The target is a pectin acetylesterase from Convolvulaceae, possibly a single domain of it: MGNAENALLVGSSAGGVAATIYCDTFRSFFPSTSRVKCFSDSGYFFPSKRHSRESKFVPIFEGLVDIHGSTPALPKSCTSRLPAALCFFPQNLQGDIRTPIFFLMSAFDTVQINYTLSNEDAVCATKGNCTSSQMKALQELRLELLDVWPNERNKSLKGLLVYSPNSHCLLLGSGWNNLAPGGTKQTYAEVFRDWYFERRVVDVIDTYPCPYNCTTSN

The starting design is a 65-residue minibinder: NVVVLFLIYDPDIIRIIVVTPSGDRVDVDVDGDGIEVIIIPTDDDEVEVTAIDEDGRRTTTRLPL

In the starting model, the binder's first strand pairs with the target's backbone from Asn6 to Ser12, and its side chains reach target residues from Ala14 to Phe30. The binder's sixth strand runs past the target's Leu171–Asn177 loop to the helix carrying Phe192, Arg193, Tyr196 and Phe197. Nothing here is measured: all structures and binding effects are computational predictions.

Each step edits the best design so far, called the parent.

## Step 1: L5P and I8P

The L5P/I8P form is predicted to grip the target far less tightly. In the parent, binder Leu5 rests on target Val10 and binder Ile8 on target Ala14; the variant cannot be placed reliably. Proline lacks a backbone NH and fits strands poorly, so the pair probably disrupts strand pairing.

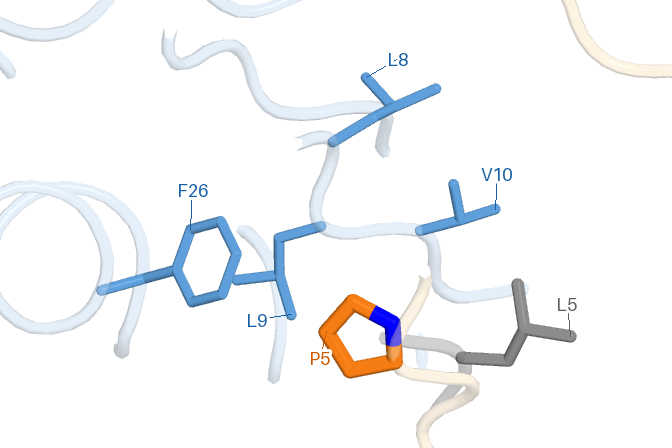
L5P near target Leu8, Leu9, Val10 and Phe26, with the old side chain gray, the new orange and target residues blue. Throughout, dashed lines are the polar contacts of just the one model drawn; a bond that most other predictions lack is treated as absent in the text.

## Step 2: L5I and I39Q

The predicted effect of L5I with I39Q is weaker binding. Binder position 5 trades packing on target Val10 for packing on Leu9 and a backbone hydrogen bond with Val10. Binder position 39 loses a glancing touch with target Met1. Other contacts appear, so the loss is not readily explained.

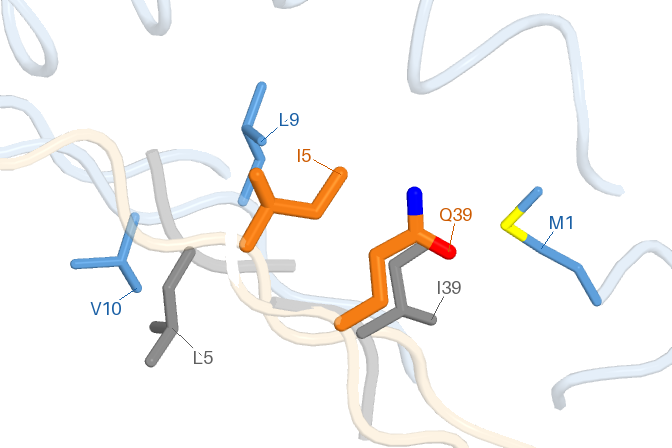
L5I and I39Q with target Met1, Leu9 and Val10.

## Step 3: L7Q and I8V

One would expect the L7Q/I8V variant to bind more weakly than the parent. Binder Gln7 forms a backbone hydrogen bond with target Ser12, which leucine only grazed, while binder position 8 moves from target Ala14 to Leu172. Reduced hydrophobic surface may outweigh the new bond.

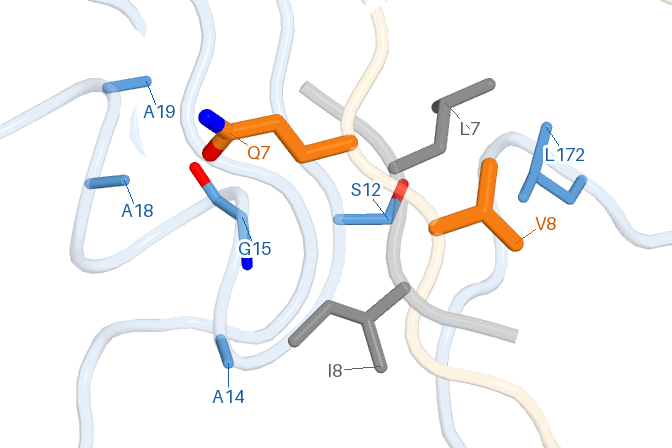
L7Q and I8V with target Ser12, Ala14 and Leu172.

## Step 4: L7F and L63Y

Checked in silico, L7F with L63Y looks like a large downgrade. Both binder leucines only brush the target, Leu7 at Ser12 and Leu172, and Leu63 at Leu8, Val10 and Leu171. With aromatic replacements no dependable pose emerges, perhaps because of crowding.

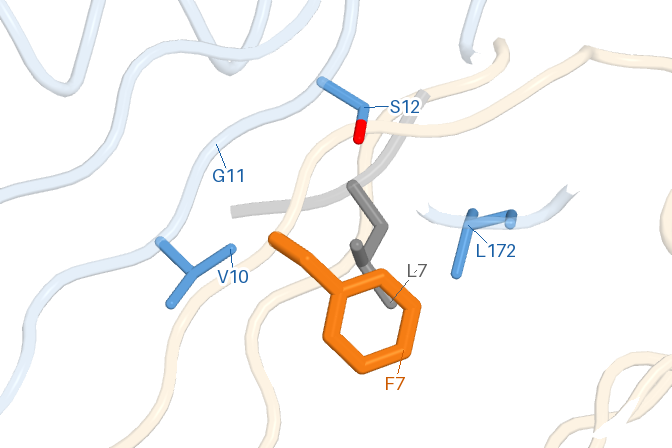
L7F laid onto the parent's pose, near target Val10, Ser12 and Leu172.

## Step 5: F6W and L63Y

For F6W with L63Y, the prediction is sharply reduced binding. Binder Phe6 sits against target Leu9, Gly15, Ala18 and Ala19, whereas the variant has no trustworthy placement. Tryptophan may be too large there, but L63Y could account for both this result and the previous one.

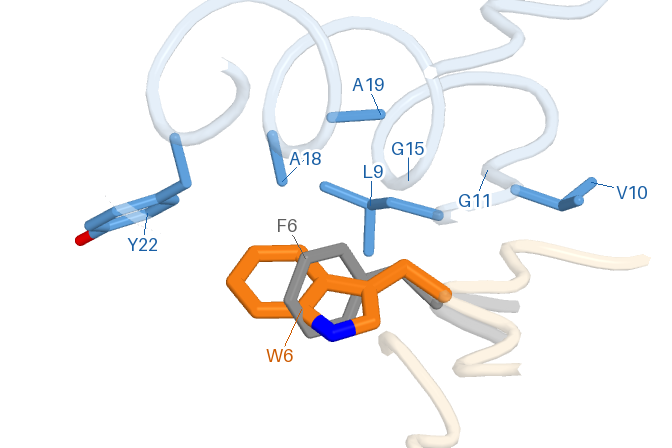
F6W near target Leu9, Gly15, Ala18 and Ala19.

## Step 6: N1D and V2I

The N1D/V2I form is modelled as gripping far less tightly. In the parent, binder Asn1 hydrogen-bonds to target Asn6, and binder Val2 lies against target Met1, Ala4, Ala7 and Phe30. Added charge or bulk might upset this end of the strand, but the variant's pose is too uncertain to tell.

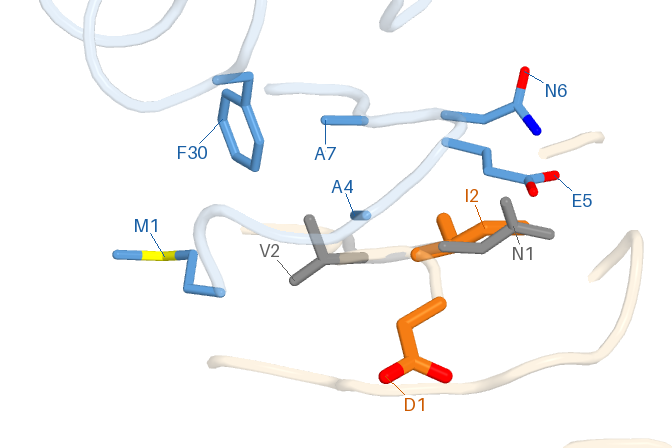
N1D and V2I with target Met1, Asn6 and Phe30.

## Step 7: V2L and E46R

The expected effect of V2L with E46R is weaker binding. Binder Leu2 keeps valine's backbone bonds but loses target Ala4 and Ala7. Binder Glu46 grazed target Arg193, while arginine makes no lasting contact. Poorer packing and charge repulsion are both plausible causes.

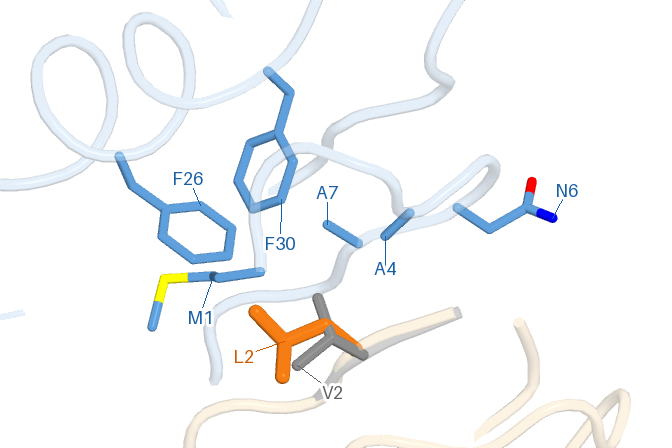
V2L near target Met1, Ala4, Ala7 and Phe30.

## Step 8: I8F and D10P

One would expect the I8F/D10P variant to bind more tightly, and it becomes the parent. The pose shifts: binder position 8 leaves target Ala14 and takes over the Leu9, Gly15, Ala18 and Ala19 patch from binder Phe6, which moves to target Leu9 and Phe26. In effect, the strand slides by two residues, keeping the same face toward the target.

Binder Pro10, in a loop, meets target Leu172, where aspartate had no stable contact. Either edit could drive the gain.

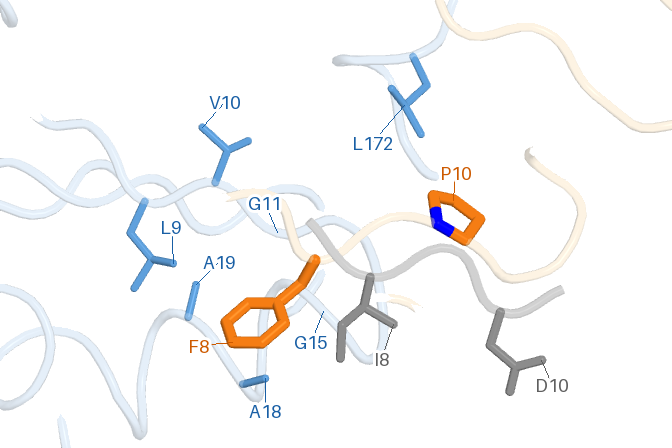
I8F and D10P, the old binder laid onto the new pose, with target Leu9, Gly15, Ala18, Ala19 and Leu172.

## Step 9: T61L and L63F

In silico, T61L with L63F looks like a major downgrade. Binder Thr61 hydrogen-bonds to the backbone of target Leu171 and touches Trp176, while binder Leu63 now rests on target Phe192. The variant finds no convincing pose; the lost hydroxyl or the extra bulk may be responsible.

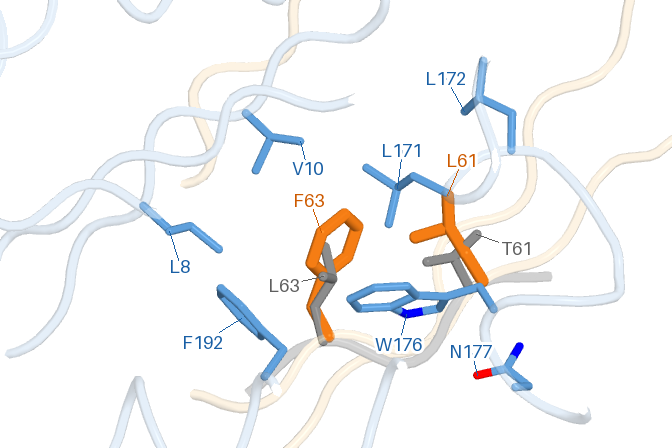
T61L and L63F with target Leu171, Trp176 and Phe192.

## Step 10: F6T and L65I

For F6T with L65I, the prediction is enhanced binding, and both edits carry forward. Binder Thr6 keeps phenylalanine's backbone bonds and its contacts with target Leu9 and Phe26. Binder position 65 lets go of target Leu8, and binder Leu63 gains target Phe39. Threonine's preference for strands may help, though neither edit is isolated.

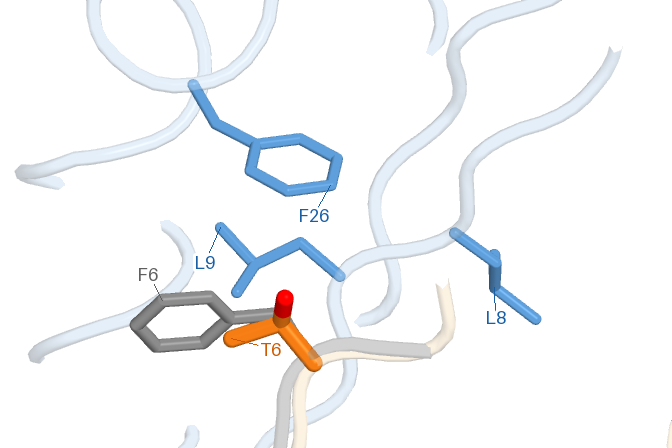
F6T with target Leu8, Leu9 and Phe26.

## Step 11: E46D and P64F

The E46D/P64F form is predicted to grip less tightly. Binder positions 45 and 46 both lose salt bridges with target Arg193. Binder Pro64 nestled among target Phe192, Arg193, Tyr196 and Phe197, whereas phenylalanine reaches only Ala189 and Arg193. New packing by binder Ile65 apparently fails to compensate.

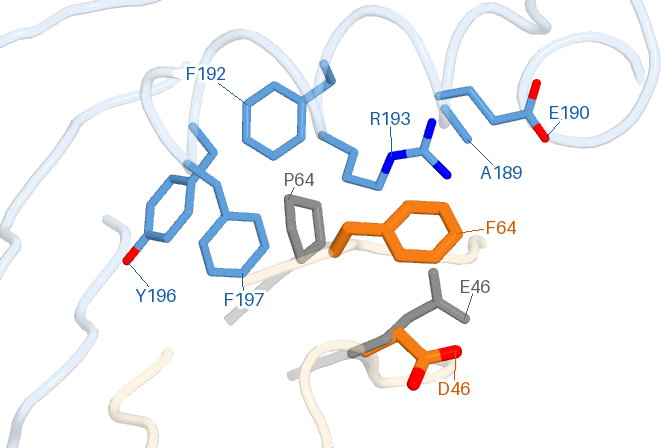
P64F and E46D with target Phe192, Arg193, Tyr196 and Phe197.

## Step 12: N1K and T61V

The computed effect of N1K with T61V is about neutral, so the parent stays. Binder position 1 still touches target Glu5. Binder Val61 loses the hydrogen bond but keeps its packing on target Leu171 and Trp176. The hydroxyl thus seems dispensable, making bulk the likelier problem in step 9.

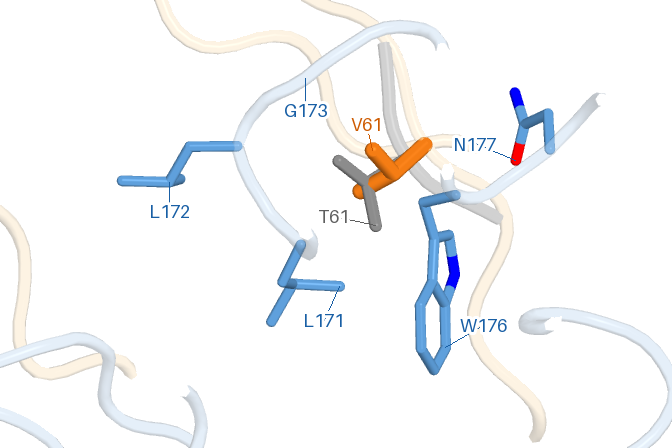
T61V near target Leu171 and Trp176.

## Step 13: V2R and T61S

One would expect the V2R/T61S variant to bind more tightly, and it becomes the parent. The backbone bond from binder position 2 moves from target Glu5 to Asn6. Binder Ser61 keeps the hydrogen bond to target Leu171 and the Trp176 contact, but no longer packs against Leu171. These contacts do not clearly explain the gain.

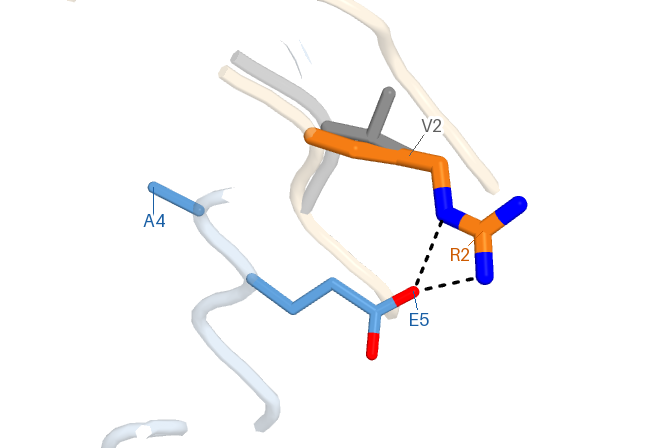
V2R with target Ala4 and Glu5.

## Step 14: N1S and P41D

Checked in silico, N1S with P41D looks like a wash, and neither is kept. Binder Ser1 touches target Glu5, where asparagine had no regular partner. Binder position 41 makes no persistent contact in either form.

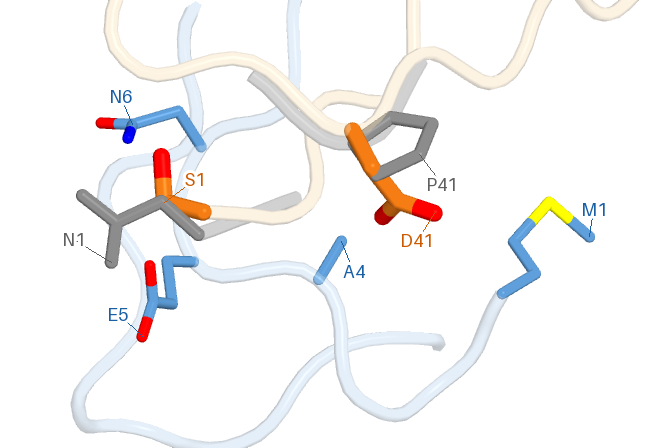
N1S and P41D with target Met1, Ala4, Glu5 and Asn6.

## Step 15: E46Q and I65N

For E46Q with I65N, the prediction is reduced binding. The salt bridge from binder position 46 to target Arg193 becomes a hydrogen bond. Binder position 65, previously in loose contact, gains a backbone bond to target Asn6. Losing the charge pair is a plausible cause, consistent with step 11.

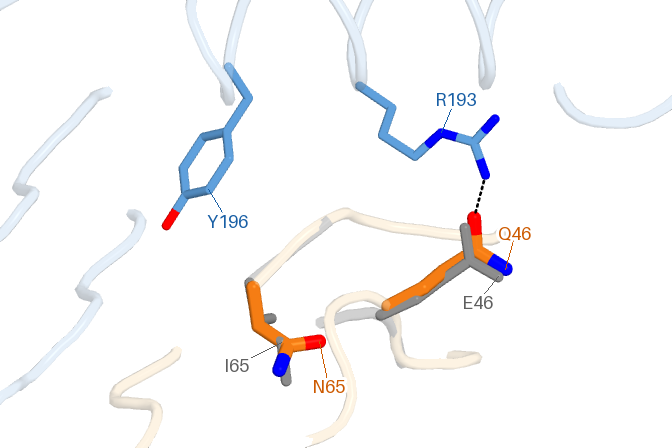
I65N and E46Q with target Arg193 and Tyr196.

## Step 16: T59V and T60V

The T59V/T60V form is predicted to grip about as tightly as the parent, which stays. Binder Val59 loses a hydrogen bond to target Leu172 but adds packing on Gly173. Binder position 60 bonds to target Asn177 through its backbone, which valine preserves.

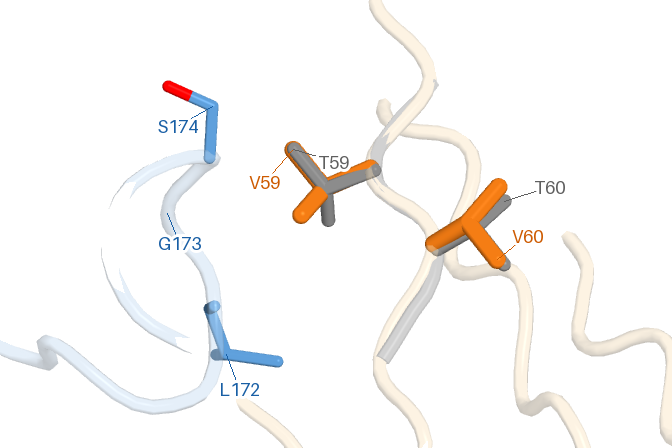
T59V and T60V with target Leu172, Gly173 and Ser174.

## Step 17: N1S and T59V

With N1S and T59V, modelled binding gets neither clearly stronger nor weaker, and the parent stands. Binder Ser1 just reaches target Ala4, and binder Val59 repeats its apparently even trade of a hydrogen bond for packing.

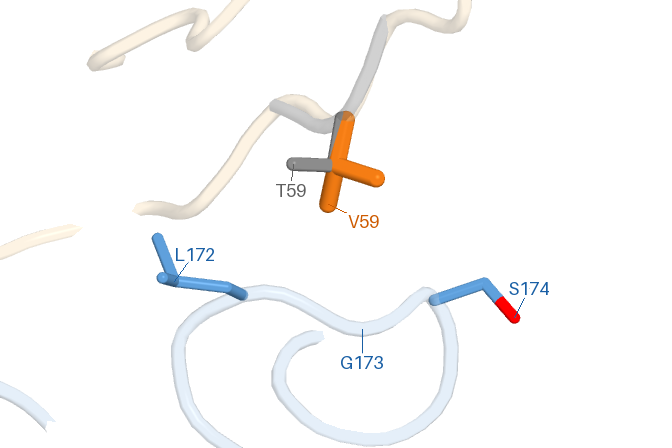
T59V beside target Leu172, Gly173 and Ser174.

## Step 18: N1S and D31S

One would expect the N1S/D31S variant to bind about as tightly as the parent, and it is not kept. Binder Ser1 gains target Glu5, while binder Arg2 loses its backbone bond with target Asn6. Binder position 31 has no lasting contact before or after.

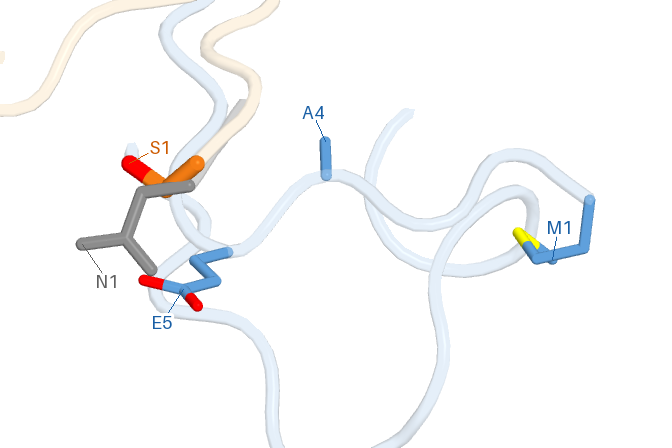
N1S with target Met1, Ala4 and Glu5.

## The final design

The best design comes from step 13. It carries V2R, F6T, I8F, D10P, T61S and L65I, and is predicted to bind far better than the start, with a confidently modelled interface.

Its sequence is: NRVVLTLFYPPDIIRIIVVTPSGDRVDVDVDGDGIEVIIIPTDDDEVEVTAIDEDGRRTTSRLPI

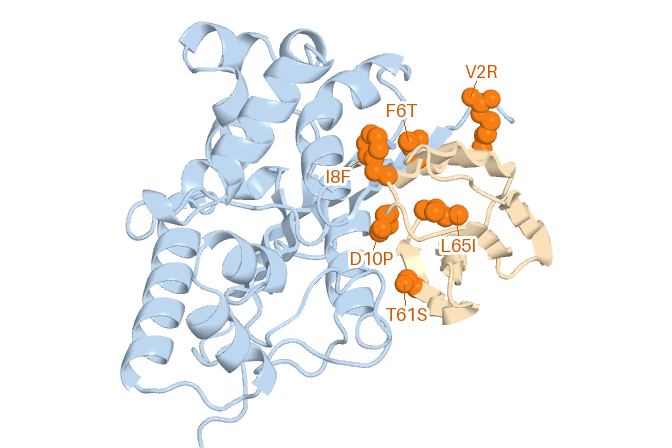
The final complex, target pale blue and binder pale orange, with side chains that differ from the start as orange spheres.

## What this target wants

The predictions favor a binder strand whose positions 2, 4, 6 and 8 pair with the target's backbone from Asn6 to Ser12. Binder Phe8 covers the small target residues Gly15, Ala18 and Ala19, while the binder's compact, β-branched Val4 and Thr6 meet target Phe30 and Phe26.

Elsewhere they favor a small residue at binder position 61 beside target Trp176, leucine at 63 against target Phe192, proline at 64 among the target helix's aromatic rings, and acidic binder Asp45 and Glu46 facing target Arg193. Binder positions 59 and 60 accept threonine or valine.

They disfavor prolines within the binder's first strand, aromatic rings at its position 63, and replacement of its Glu46. Because the edits come in pairs, these single-position preferences remain inferences.